Q: The target is the Transcription regulator AsnC/Lrp ligand binding domain-containing protein from unclassified Candidatus Omnitrophota.

Target sequence: MPKAFIMIDVEPGRESGVEEAVRKIAGVKMVYQVTGEHDLIAFIDAEPYEEFANILSSIRRLPGVRDTDSNLVL

Starting minibinder: DAALRRTMLRMFQRYLRRHGIDPERKDGSIIKLSSEILALPKIYALEQGDEEILAIVEGARDNRLSAGQVRRILAILRQ

All structures and binding effects here are computed, not measured.

What's Ala75Arg in the binder likely to do to binding?

A: Likely nothing. Neither side chain at this helix 4 position keeps in contact with the target, and the starting design remains the parent sequence.

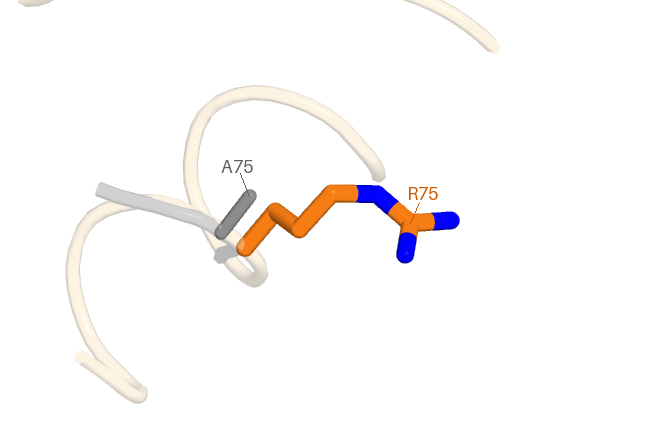
Ala75Arg, with the old side chain gray and the new one orange; target residues, blue elsewhere, are too distant to draw. Only one of the repeated predictions is pictured each time, with dashes for its possible hydrogen bonds; only those that persist from model to model count as bonds in the text.

Q: State how Glu36Lys alters the interaction with the target.

A: It is predicted to weaken. Glu36, on helix 2, hydrogen-bonds to the target's Thr35, Glu37 and His38. Lysine trades these bonds for a salt bridge with target Asp39, apparently a poor exchange.

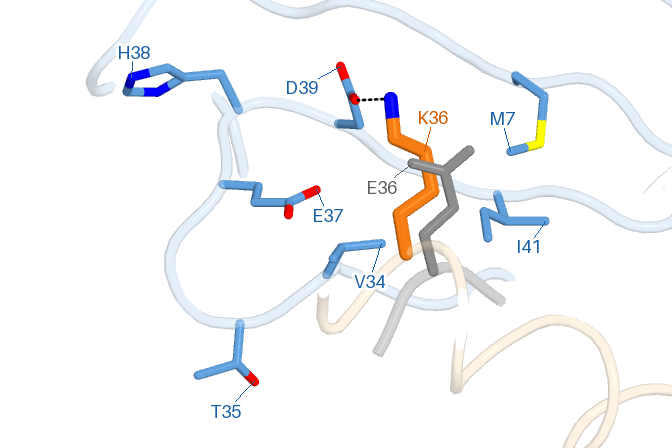
Glu36Lys beside target Thr35, Glu37, His38 and Asp39.

Q: Determine whether binding rises after Asp1Leu.

A: No, predicted binding falls. The binder's N-terminal Asp1 forms a salt bridge with target Lys3, which uncharged leucine cannot do. That may be the cause, though the variant's placement is uncertain.

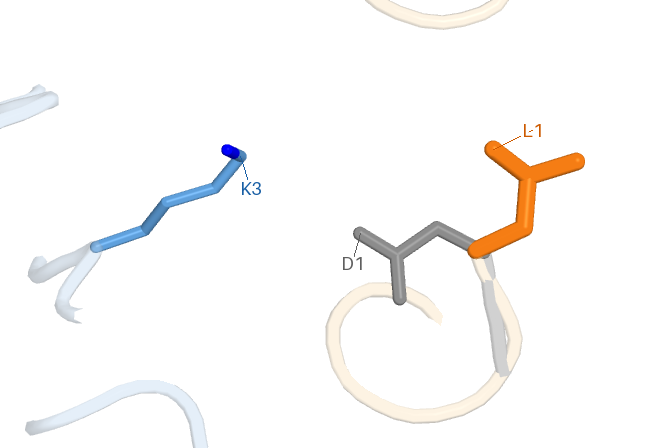
Asp1Leu beside target Lys3.

Q: Does the binder bind the target better with Ala39Trp?

A: No, it is predicted to bind far worse. Ala39, on helix 2, just brushes target Val34 and Ile41. No reliable arrangement emerges with tryptophan, whose double ring may be too large for the space.

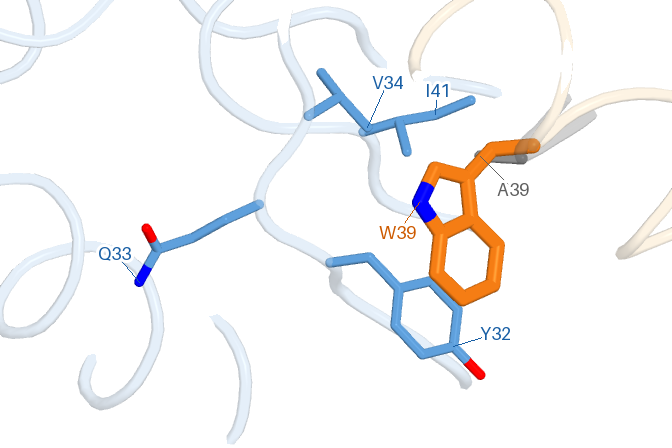
Ala39Trp with target Tyr32, Gln33, Val34 and Ile41.

Q: What's Ile43Tyr likely to do to binding?

A: Likely diminish it. Ile43, on helix 2, rests against target Phe5, Met30, Tyr32 and Phe43. Tyrosine loses the Tyr32 contact, as does binder Lys42, while binder Leu46 leaves target Met30. The larger ring seems to disturb the surrounding fit.

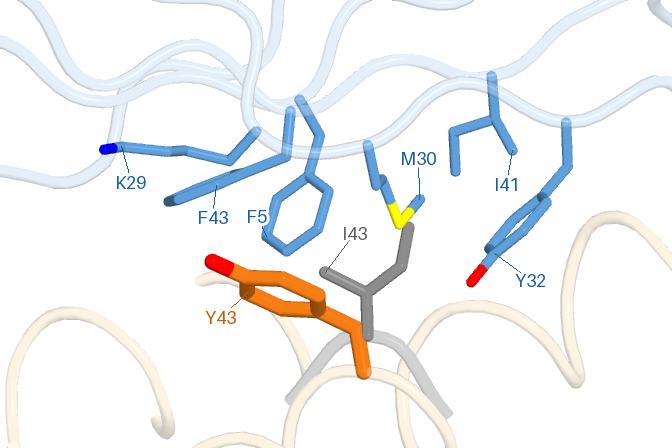
Ile43Tyr among target Phe5, Met30, Tyr32 and Phe43.

Q: State how Ala3Ile alters the interaction.

A: The modelled interaction is about as strong as before. Ala3, on helix 1, grazes target Val73 and Leu74. Isoleucine meets both more fully, without evident benefit, and is not kept.

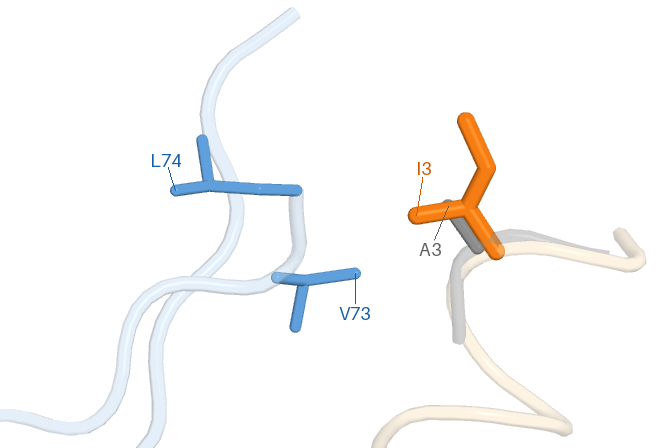
Ala3Ile beside target Val73 and Leu74.

Q: Determine whether binding rises after Gly68Ala.

A: No, predicted binding stays flat. This helix 4 position has no lasting target contact with or without the added methyl group.

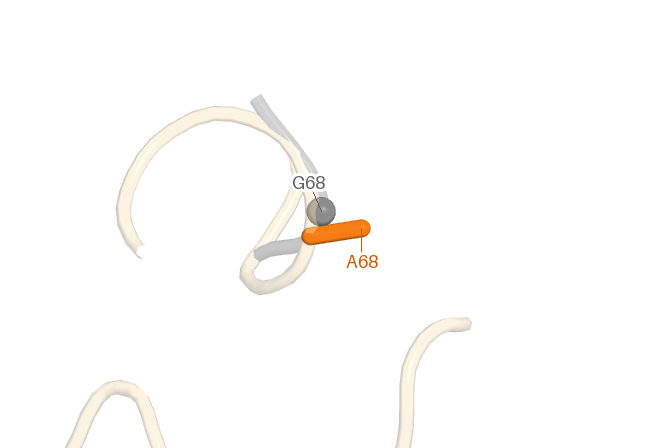
Gly68Ala, with no target residue near enough to draw.

Q: Does the binder bind better with Leu4Pro?

A: No, it is expected to bind worse. Leu4 lies against target Phe5, Phe43 and Val73. The variant cannot be placed with confidence, but proline is shorter and lacks a backbone NH, so it may cover this patch poorly or distort helix 1.

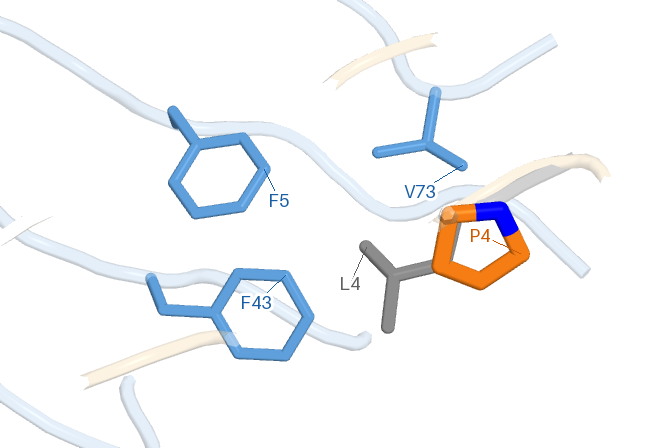
Leu4Pro with target Phe5, Phe43 and Val73.

Q: What's Met8Tyr likely to do to binding?

A: Likely diminish it greatly. Met8, on helix 1, leans on target Phe5. With tyrosine the binding geometry is unresolved; perhaps a rigid ring cannot fit where flexible methionine does.

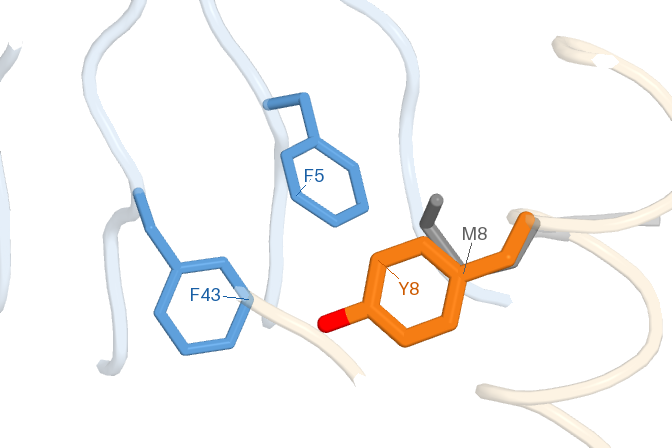
Met8Tyr beside target Phe5 and Phe43.

Q: State how Leu4Met alters the interaction.

A: The predicted interaction is enhanced, and this variant becomes the parent sequence. Methionine touches target Phe5, Phe43 and Val73 just as leucine does, but may adapt to them better. Elsewhere, binder His19 reaches target Glu37 and binder Ser34 hydrogen-bonds to target Thr35's backbone, while binder Leu40 eases off target Phe5.

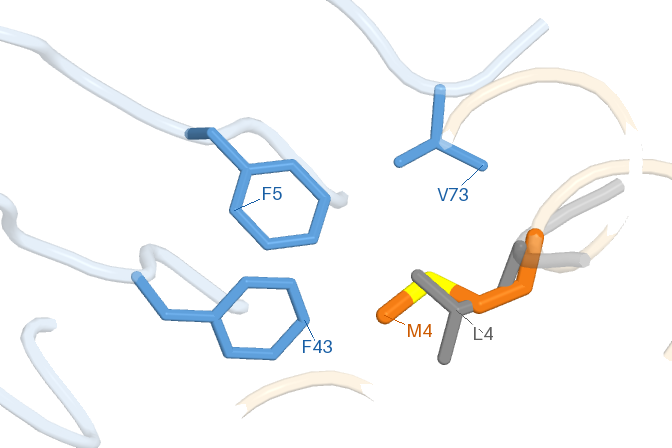
Leu4Met with target Phe5, Phe43 and Val73.

Q: Determine whether binding rises after Val70Ile.

A: Yes, computed binding rises, and the mutation joins Leu4Met in the parent sequence. Neither residue at this helix 4 position steadily touches the target, so direct contact doesn't explain the gain. Binder Arg6 does acquire a hydrogen bond to target Leu74's backbone, possibly an indirect effect.

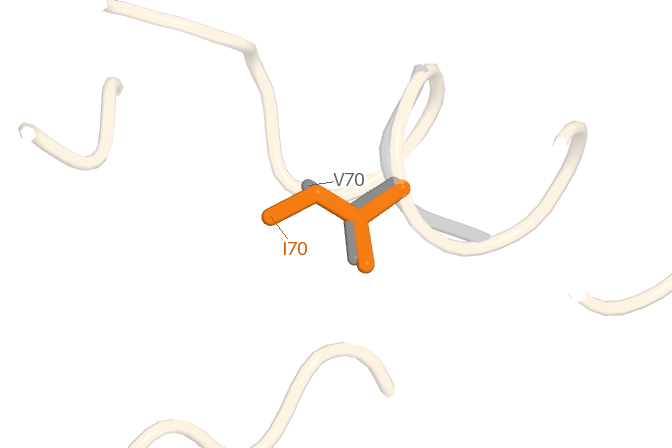
Val70Ile, with no target residue within drawing range.

Q: Does the binder bind better with Leu40Ala?

A: No, it is predicted to bind far worse. Leu40, on helix 2, only skims target Phe5, Met7 and Ile41, and alanine loses Met7. The salt bridge from binder Glu47 to target Lys3 also goes. Such light contacts suggest leucine may also support the binder's own packing.

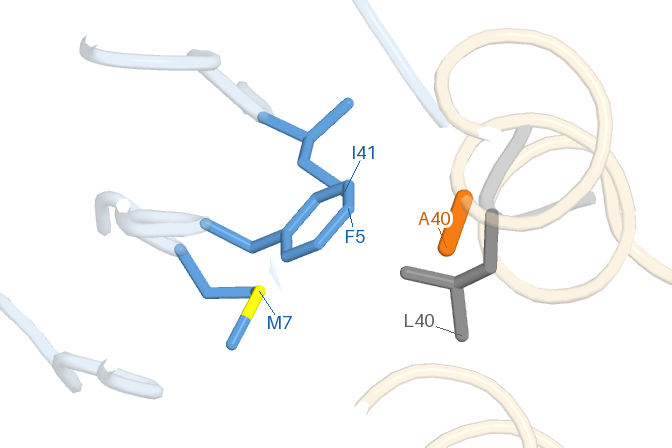
Leu40Ala with target Phe5, Met7 and Ile41.

Q: What's Glu36Leu likely to do to binding?

A: Likely diminish it sharply, with no dependable model of the complex. Leucine removes a negative charge near target Glu37, but its side chain cannot hydrogen-bond to the backbone of target Glu37 and His38. Those bonds appear to outweigh any repulsion.

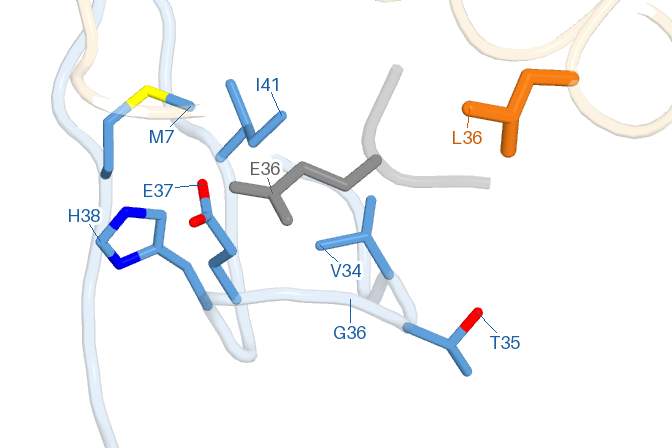
Glu36Leu, laid onto the parent sequence's pose, with target Val34 through His38.

Q: State how Ala3Ile alters the interaction now that Met4 and Ile70 are present.

A: It is predicted to weaken. Ala3 already sits against target Leu74, and isoleucine adds target Val73. However, binder Asp1 and Arg6 lose their links to target Lys3 and Leu74, respectively, which may explain why a previously neutral mutation now carries a cost.

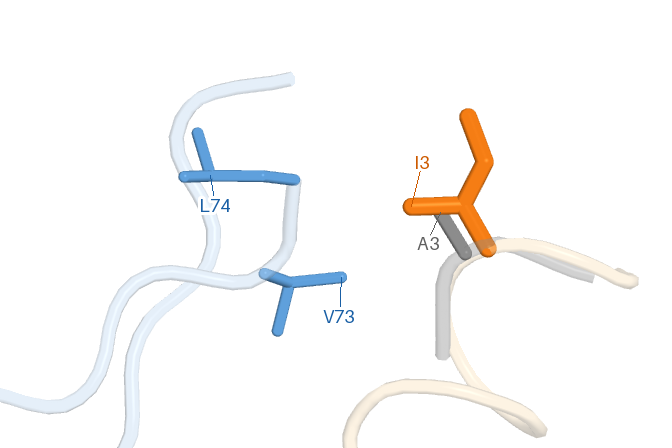
Ala3Ile next to target Val73 and Leu74.

Q: Determine whether binding rises after Met8Tyr in this parent sequence.

A: No, predicted binding again falls steeply. Methionine still rests on target Phe5, and the tyrosine variant still has no trustworthy placement, consistent with limited room.

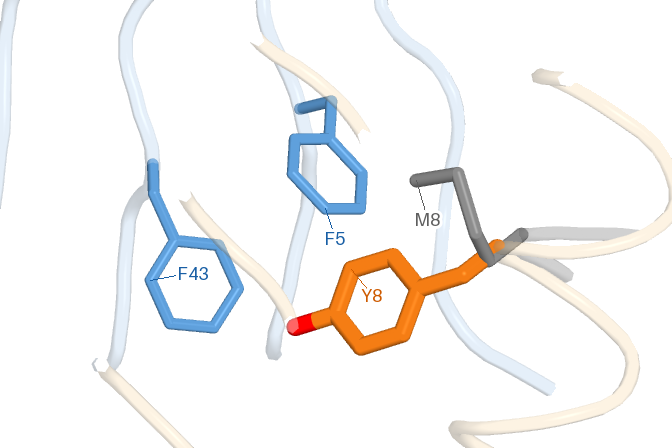
Met8Tyr next to target Phe5 and Phe43.

Q: Does the binder bind better with Ile43Leu?

A: No, modelled binding is far worse. Leucine keeps contact with target Phe5, Met30, Tyr32 and Ile41 but loses Phe43, and binder Asp1 and Glu47 both lose their salt bridges to target Lys3. Leucine and isoleucine are the same size, so the position of the branch seems to matter.

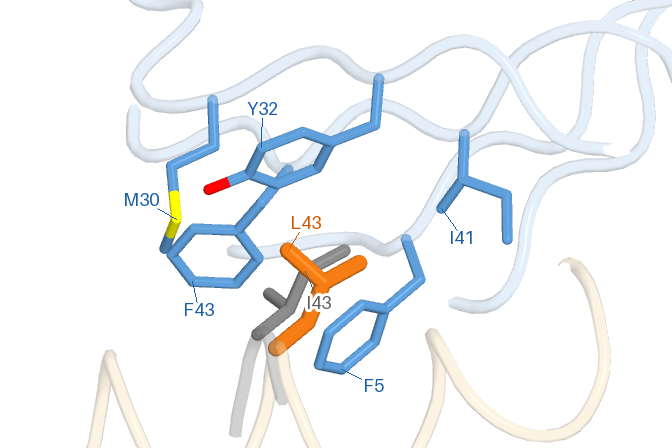
Ile43Leu among target Phe5, Met30, Tyr32, Ile41 and Phe43.

Q: What's Met11Val likely to do to binding?

A: Likely diminish it. Met11, on helix 1, spans target Phe5 and Asn71. Valine touches only Asn71, probably being too short to reach the ring, and binder Arg6 and Glu36 each lose hydrogen bonding to the target's backbone.

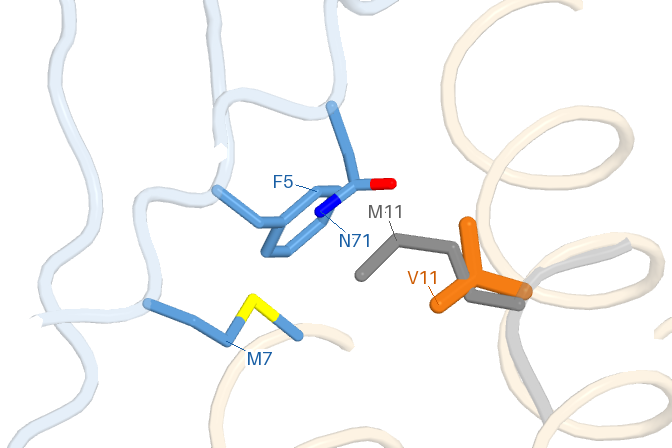
Met11Val with target Phe5, Met7 and Asn71.

Q: State how Ala39Ile alters the interaction.

A: It is predicted to strengthen, and the mutation is kept. Where alanine hardly reaches target Val34 and Ile41, isoleucine settles against both and adds target Tyr32. It plausibly fills a hydrophobic gap too small for tryptophan. Binder Leu40 also regains its packing against target Phe5, though binder Asp1 loses its salt bridge.

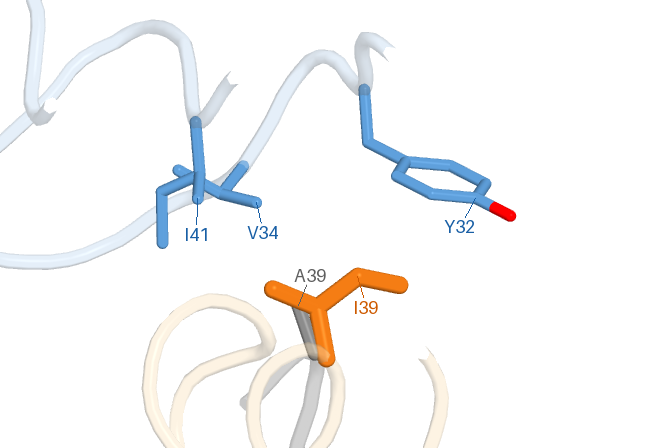
Ala39Ile with target Tyr32, Val34 and Ile41.

Q: Which design ranks best overall?

A: The variant combining Leu4Met, Ala39Ile and Val70Ile, which is predicted to bind far better than the start.

Its sequence: DAAMRRTMLRMFQRYLRRHGIDPERKDGSIIKLSSEILILPKIYALEQGDEEILAIVEGARDNRLSAGQIRRILAILRQ

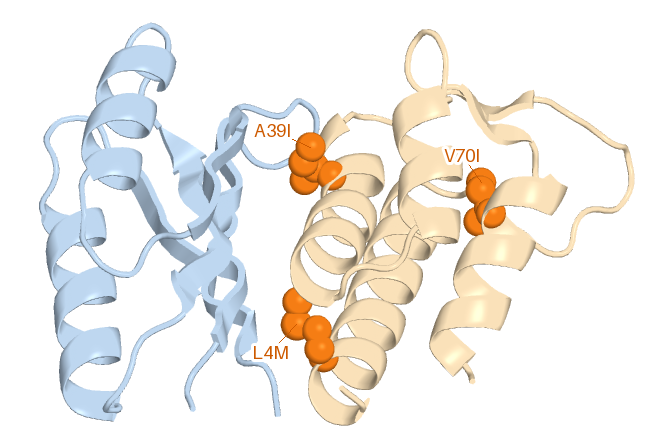
The final complex, target pale blue and binder pale orange, with binder Met4, Ile39 and Ile70 as orange spheres.

Q: What does this target want from a binder?

A: The predictions favor closely fitted hydrophobic side chains over the target's strands, around Phe5, Met30, Tyr32, Ile41 and Phe43. Binder helix 1 supplies flexible methionines at 4, 8 and 11, and helix 2 supplies Ile39, Leu40 and Ile43. Away from the interface, isoleucine is preferred to valine at 70.

They also favor polar partners around that patch, especially binder Glu36 bonding to the backbone of the target's Thr35 to His38 loop. Binder Glu47 pairs with target Lys3 and Lys29, and binder Arg18 with target Glu37, though no variant tests those two positions.

In the binder, the predictions argue against bulky aromatics at 8, 39 and 43, shorter side chains at 11 and 40, proline at 4, leucine at 1 or 43, isoleucine at 3, and giving up the carboxylate at 36.